# An antibody Fv against CutA

The target is the divalent-cation tolerance protein CutA from Actinomycetes. The site is a largely helical surface with adjoining loops, where nonpolar side chains lie among charged ones.

Target sequence: MTEEIVDIVDVTVTAESAEWLAEFTRGLVRDRLAACGNIVSGVRSIYRWEGALCDDSEALVVLHTRRSLVPAILDRARAEHPATTPQVLAVPVVEAHPGYRQWVLDSTARPDA

Starting Fv: VH: QVQLTESGPGLVAPSQSLSITCTVSGFSLTRAALHWVRQPPGKGLEWLVVIQPAGDTDYNSALKSRLSISKDNSKSQVFLKMNSLQTDDTAMYYCARLQGEYYWGQGTTLTVSS VL: DIELTQSPATLSVTPGDSVSLSCRASQSVEILLHWYQQKSHESPRLLIKYAYIRDSGIPSRFSGSGSGTDFTLSINSVETEDFGMYFCQQSVDGPHTFGGGTKLEIK

The predicted pose of the binder on its target:
């Protein structure tokens, strides 16, 4: 299956604030680093951190973008995310509505010179 | 409107310490990494250090033993200290955003001389 | 540390010429390479971020290409205000190194 090209991905990002995620997403879309982001409030995050069991209220964004732009999104998150070790995960899209896939690619395409 | 303004001593004797401040406006230091970069007269750019939104730092490995960075988010200020100055530390010192959005201060000149 | 090698060191041209500036990384930086212009007595100014994305307000005669280790800044039809120094910079983890620069000067 290494022959199939995974050209679009979902990138998930969590943060304490949906408004922070909205601003982060807005910047990525403006720079054509992502086609869009779907923001979900009311995310309950349960995890172990520094010896404690944590149970926090957060928000989540699912970004839709091309695989080749994941490094730029990681760089942007490193520079802007308030957490030291933020959740930023890329998940391959193995199948998509053809029109939607094309829209993601067009929305993140390099500008014509 | 985004602005970054460096202020420092201008002239310092060898073996003394540098302390310079970057004051920022138009954005929050809780949402942006801030860098220091220097440029000796007639030479290229040398990256010194970054402080991230969460406060974690990374230093130029060759200068790490002499550098420290800190910030006060509520005052919108970033502080650079450099110890044991020598004449080859003479340079223009810039604070800058170099990730995501990109802004440079005008720089402040440090001359290390007797 | 990732070393960035810029070439040529100096490029002498006449206004109206088209030119290409090279930046080569000692290991892959993916697309995390950025281009700056610095005119005499000024602070650097971002031209291109993430290898090919022009910053807001940058003229379309500037374009960037490449990924991995080999990167190019192209200037189509150089104008008199374009003379000065050009630096590449990488933002992969660790030291955010700059290249040594290319001087673009009038022939």
């Amino acid at each position: 299956m290494t022959e199939e090209i995974v050209d679009i991905v979902d990138v998930t990002v969590t943060a304490e604030s949906a408004e922070w995620l909205a601003e982060f997403t807005r910047g990525l879309v403006r720079d054509r680093l992502a086609a869009c982001g779907n923001i979900v409030s009311g995310v309950r995050s349960i995890y172990r951190w520094e010896g404690a069991l944590c149970d926090d209220s957060e928000a989540l964004v699912v970004l839709h973008t091309r695989r080749s732009l994941v490094p730029a999104i990681l760089d942007r998150a490193r520079a802007e995310h308030p957490a030291t070790t933020p959740q930023v995960l890329a998940v391959p899209v193995v199948e998509a509505h053809p029109g939607y896939r094309q829209w993601v690619l067009d929305s993140t395409a390099r500008p014509d010179a | 409107q985004v602005q970054l303004t460096e202020s420092g001593p201008g002239l310092v004797a060898p073996s003394q310490s540098l302390s310079i401040t970057c004051t920022v406006s138009g954005f929050s230091l809780t949402r942006a990494a801030l860098h220091w970069v220097r440029q000796p007269p007639g030479k290229g750019l040398e990256w010194l250090v970054v402080i991230q939104p969460a406060g974690d730092t990374d230093y130029n490995s060759a200068l790490k033993s002499r550098l420290s960075i800190s910030k006060d988010n509520s005052k919108s200020q970033v502080f650079l200290k450099m110890n044991s100055l020598q004449t080859d530390d003479t340079a223009m010192y810039y604070c800058a955003r170099l990730q995501g959005e990109y802004y440079w201060g005008q720089g402040t000149t440090l001359t290390v001389s007797s | 540390d990732i070393e960035l090698t810029q070439s040529p060191a100096t490029l002498s041209v006449t206004p109206g010429d088209s030119v290409s500036l090279s930046c080569r990384a000692s290991q892959s930086v993916e697309i995390l390479l950025h281009w700056y212009q610095q005119k005499s007595h000024e602070s650097p100014r971002l031209l291109i971020k993430y290898a090919y994305i022009r910053d807001s307000g940058i003229p379309s005669r500037f374009s960037g290409s490449g990924s991995g280790t080999d990167f190019t800044l192209s200037i189509n039809s150089v104008e008199t205000e374009d003379f000065g120094m050009y630096f590449c910079q990488q933002s992969v983890d660790g030291p955010h190194t700059f290249g040594g620069g290319t001087k673009l000067e009038i022939k």

All structures and binding outcomes described here come from computation, not from measurement. Residues are numbered sequentially along each chain, not by an antibody scheme, and binder residues are marked VH or VL. Each mutant is made from, and compared with, the best design so far, called the parent.

## The VL loops

Problem: What follows from changing VL isoleucine 31 to leucine, in CDR-L1?

Solution: Predicted binding stays about the same, and the parent is kept. Isoleucine rests against target Leu69, whereas leucine meets target Pro71. VL Tyr52 and Ile53 also gain contacts around target Ala109. Similar nonpolar side chains can apparently trade partners here with little net effect.

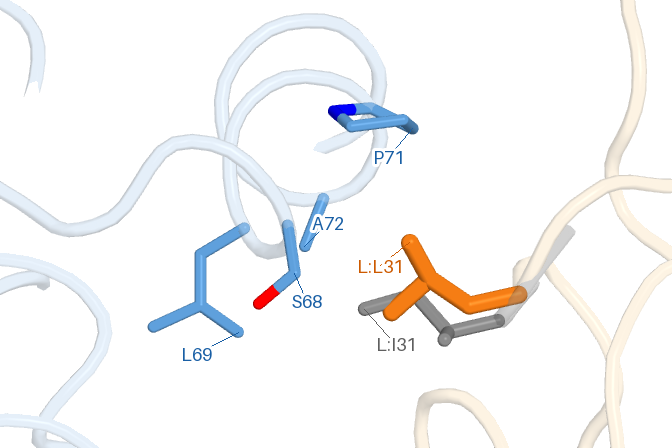
VL isoleucine 31 to leucine near target Leu69 and Pro71, with the old side chain gray, the new one orange and target residues blue. Throughout, dashed lines are the polar contacts of just the one model drawn; only those that persist from model to model count as bonds in the text.

Problem: How does the Fv respond to changing VL tyrosine 52 to phenylalanine, in CDR-L2?

Solution: The mutant is predicted to bind more tightly and becomes the parent. Tyrosine lies against target Arg110 alone, while phenylalanine also reaches Leu69, Ala109 and Pro111. Its neighbour VL Ile53 picks up target Ala109 too. Removing the hydroxyl probably lets the ring settle into this largely nonpolar patch.

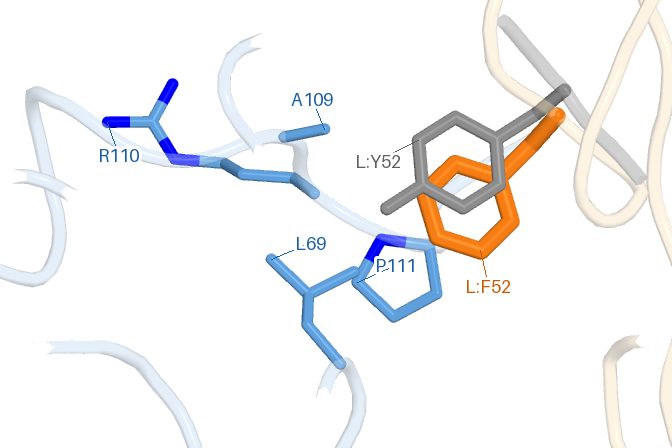
VL tyrosine 52 to phenylalanine, with target Leu69, Ala109, Arg110 and Pro111.

Problem: What is the effect of changing VL leucine 32 to glutamate, in CDR-L1?

Solution: This is predicted to weaken binding greatly, so leucine stays. Both side chains touch target Pro71 and Asp75, but glutamate brings a negative charge close to that aspartate. Repulsion and the cost of burying a polar group likely outweigh gains elsewhere, which include a hydrogen bond from the VH Gly100 backbone to target Arg76.

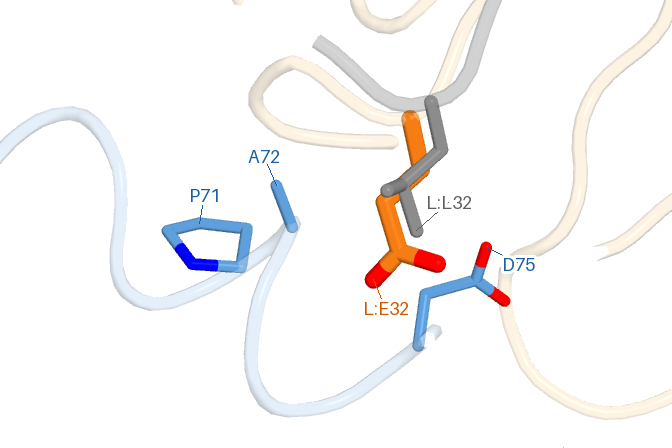
VL leucine 32 to glutamate, with target Pro71, Ala72 and Asp75.

Problem: What happens on changing VL tyrosine 50 to aspartate, in CDR-L2?

Solution: The mutant is predicted to bind far more weakly and is dropped. Tyrosine covers target Leu33, Ala72 and Asp75 and hydrogen-bonds to Asp75. The mutant cannot be placed reliably on the target, so its contacts are unknown. Losing the ring while adding an acid near target Asp75 is a plausible cause.

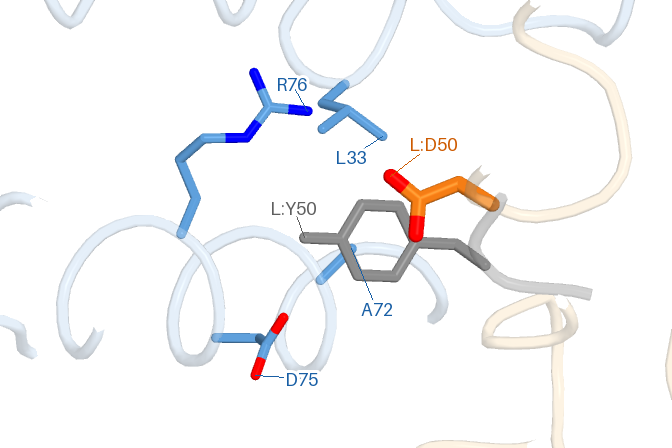
VL tyrosine 50 to aspartate, with target Leu33, Ala72, Asp75 and Arg76.

Problem: What does changing VL phenylalanine 52 to glycine do in CDR-L2?

Solution: It is predicted to weaken binding, and phenylalanine is retained. Glycine forms a backbone-to-backbone hydrogen bond with target Pro111, but has no side chain to cover the patch around target Leu69 and Ala109. The backbone bond from VL Ser91 to target Arg78 also disappears. The new bond seems a poor exchange for the ring.

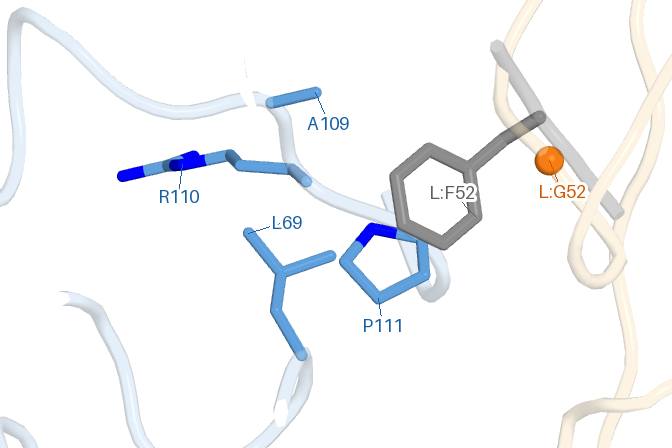
VL phenylalanine 52 to glycine, with target Leu69, Ala109, Arg110 and Pro111.

Problem: In CDR-L3, what comes of changing VL valine 92 to glutamine?

Solution: Binding is predicted to be much as before, so the parent stands. Either residue only grazes target Arg78, which suggests that this side chain contributes little. VL Phe52 loses contact with target Leu69 at no evident cost.

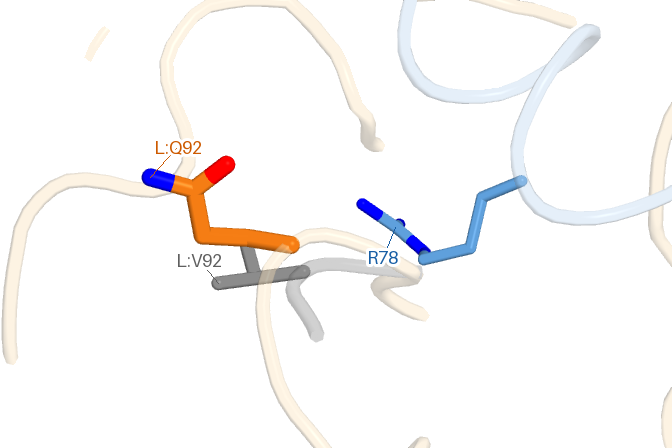
VL valine 92 to glutamine, with target Arg78.

Problem: How does changing VL tyrosine 50 to phenylalanine, in CDR-L2, turn out?

Solution: Weaker binding is predicted, and tyrosine stays. Phenylalanine preserves the ring contacts with target Leu33, Ala72 and Asp75 but cannot hydrogen-bond to the aspartate. VL Lys49 also loses its packing against target Asp31. The hydroxyl appears valuable here because it has an acceptor, whereas the one removed at VL position 52 makes no such bond to the target.

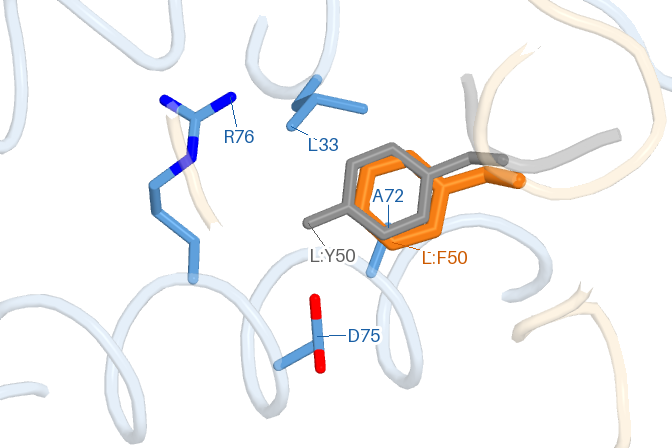
VL tyrosine 50 to phenylalanine, with target Leu33, Ala72, Asp75 and Arg76.

## CDR-H1 and the CDR2 loops

Problem: What follows from changing VH arginine 31 to histidine, in CDR-H1?

Solution: Predicted binding hardly moves, and arginine is kept. Arginine leans on target Trp20. Histidine holds that contact and adds target Pro82, showing that an extra contact need not bring an advantage.

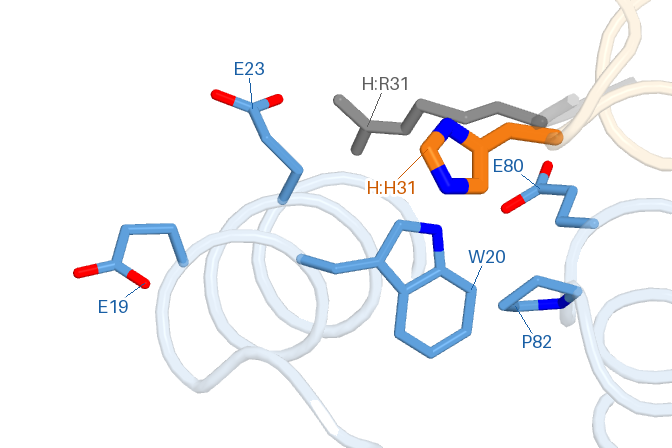
VH arginine 31 to histidine, with target Trp20, Glu23, Glu80 and Pro82.

Problem: What is the effect of changing VL isoleucine 53 to tyrosine, in CDR-L2?

Solution: This mutant is predicted to bind more weakly and is set aside. Isoleucine touches target Ala109. Tyrosine instead reaches target Leu69, Arg110 and Pro111 and hydrogen-bonds to the backbone of Thr108. Meanwhile VL Phe52 loses target Leu69, Ala109 and Pro111, so the adjacent rings seem to compete for one patch.

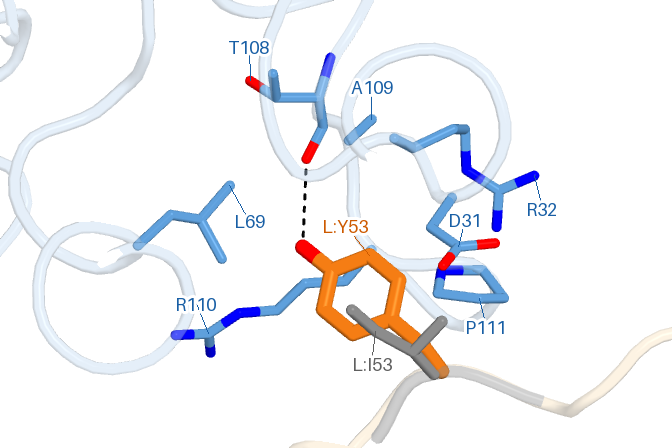
VL isoleucine 53 to tyrosine, with target Leu69 and Thr108 through Pro111.

Problem: What happens on changing VH alanine 54 to leucine, in CDR-H2?

Solution: The change is predicted to weaken binding sharply, so alanine remains. Alanine only brushes target Pro82, Ala83 and Thr84, while leucine presses against them. The contacts alone do not explain the loss, although crowding against this loop is possible.

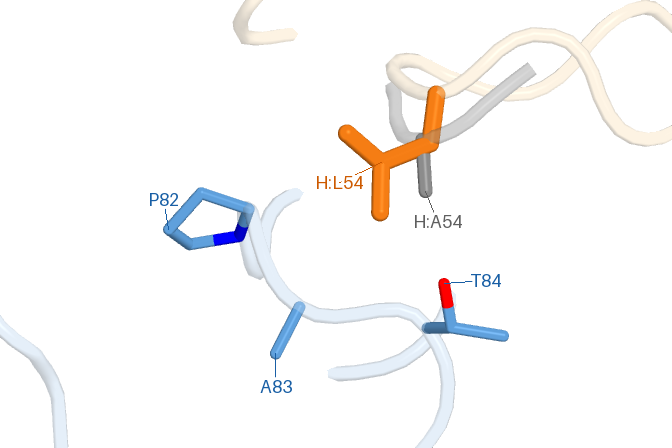
VH alanine 54 to leucine, with target Pro82, Ala83 and Thr84.

## The CDR3 loops and CDR-L1

Problem: In CDR-H3, what comes of changing VH glutamine 99 to threonine?

Solution: The change is predicted to strengthen binding, and this mutant becomes the parent. Glutamine touches target Ala79 and hydrogen-bonds to Asp75. Threonine gives up that bond and sits against target Arg76 and Ala79. A short, branched side chain may fit the helix with less loss of flexibility, and target Asp75 still has VL Tyr50 and Ser91 as partners.

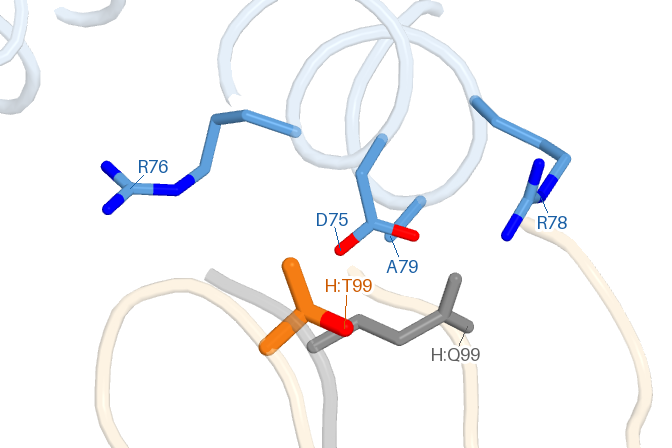
VH glutamine 99 to threonine, with target Asp75, Arg76, Arg78 and Ala79.

Problem: How does the Fv respond to changing VL valine 92 to histidine, in CDR-L3?

Solution: No clear difference in binding is predicted, and valine stays. Histidine, like valine and glutamine, scarcely reaches target Arg78. This position appears too peripheral for these side chains to matter.

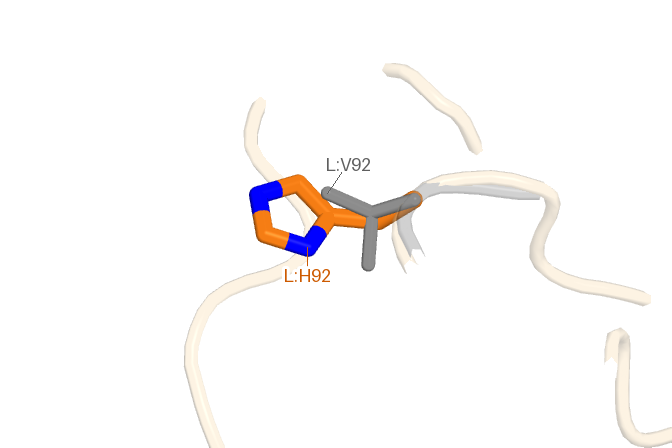
VL valine 92 to histidine, with no target residue close enough to be drawn.

Problem: What does changing VL leucine 32 to histidine do in CDR-L1?

Solution: The mutant is predicted to bind much more weakly and is discarded. Histidine keeps leucine's contact with target Pro71 and replaces its packing against Asp75 with a hydrogen bond. However, VL Glu30 loses target Pro71, and VL Ile31 loses target Leu69. Together with the glutamate result, this suggests that leucine's nonpolar shape matters more here than a polar interaction.

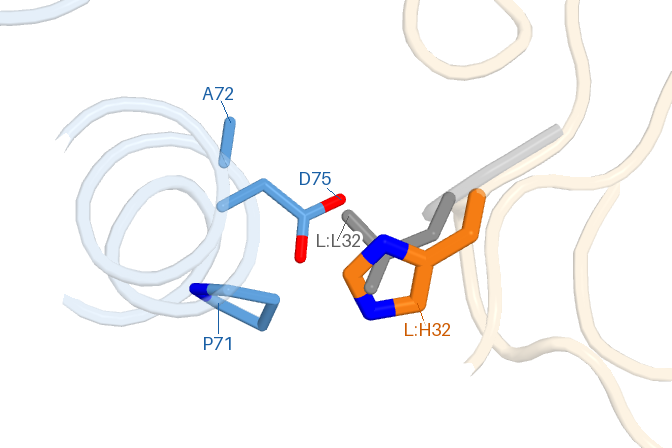
VL leucine 32 to histidine, with target Pro71, Ala72 and Asp75.

## CDR-H2 and CDR-H1

Problem: How does changing VH proline 53 to asparagine, in CDR-H2, turn out?

Solution: Predicted binding is about level, so proline is kept. Proline rests on target Ala79 and Glu80. Asparagine touches Glu80 and hydrogen-bonds to the backbones of both target residues. Nearby VH residues gain contacts, but VH Ala33 loses its backbone bond to target Ala79. The gains and losses seem to cancel.

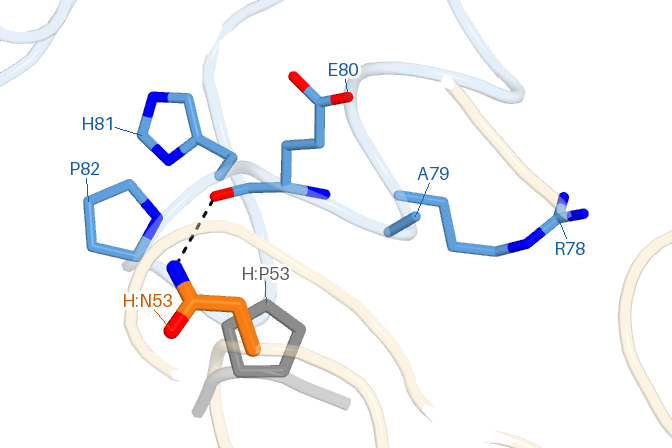
VH proline 53 to asparagine, with target Arg78 through Pro82.

Problem: What is the effect of changing VH arginine 31 to asparagine, in CDR-H1?

Solution: The mutant is predicted to bind about as tightly as the parent, which stays. Arginine's packing against target Trp20 gives way to a hydrogen bond with the same residue. Arginine, histidine and asparagine all engage this tryptophan, so a positive charge appears unnecessary.

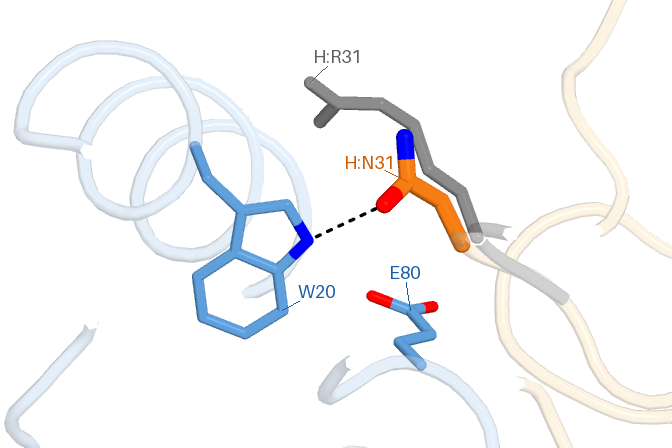
VH arginine 31 to asparagine, with target Trp20 and Glu80.

Problem: What follows from changing VH proline 53 to leucine, in CDR-H2?

Solution: Binding is predicted to weaken, and proline remains. Leucine keeps target Glu80 but leaves Ala79 for His81 and Pro82. VH Ala33 loses both its packing and its backbone bond with target Ala79, and VH Arg31 loses target Trp20. Unlike asparagine, leucine offers Ala79 no replacement bond, which may explain the difference.

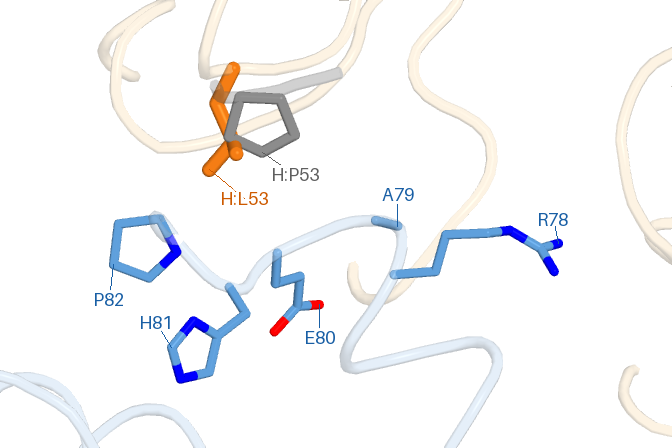
VH proline 53 to leucine, with target Arg78 through Pro82.

## The whole interface

The best design carries two changes, VL tyrosine 52 to phenylalanine and VH glutamine 99 to threonine. It is predicted to bind far more tightly than the starting Fv, and its interface is modelled with confidence.

Final Fv: VH: QVQLTESGPGLVAPSQSLSITCTVSGFSLTRAALHWVRQPPGKGLEWLVVIQPAGDTDYNSALKSRLSISKDNSKSQVFLKMNSLQTDDTAMYYCARLTGEYYWGQGTTLTVSS VL: DIELTQSPATLSVTPGDSVSLSCRASQSVEILLHWYQQKSHESPRLLIKYAFIRDSGIPSRFSGSGSGTDFTLSINSVETEDFGMYFCQQSVDGPHTFGGGTKLEIK

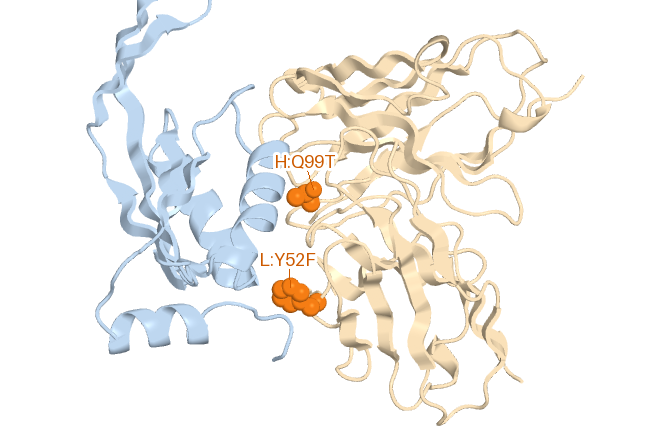
The final complex, with the target pale blue, the binder pale orange and side chains that differ from the start as orange spheres.

The predictions favor a binder that surrounds the target helix from Pro71 to Glu80. Near target Asp75, they favor tyrosine at VL position 50, for both ring and hydroxyl, and nonpolar leucine at VL position 32. Phenylalanine at VL position 52 suits the patch formed by target Leu69 and Ala109 through Pro111, while compact threonine at VH position 99 suits target Arg76 and Ala79.

The modelled interface also includes hydrogen bonds from VL Ser91 to target Asp75 and Arg78, a backbone bond from VH Ala33 to target Ala79, and a salt bridge from VL Lys49 to target Asp31, though no mutant varies these binder residues. VH position 31 and VL positions 31 and 92 tolerate the alternatives tried, and VH position 53 accepts proline or asparagine.

The predictions argue against acids beside target Asp75, histidine at VL position 32, loss of the ring at VL position 52, a competing ring at VL position 53, and leucine at VH position 53 or 54.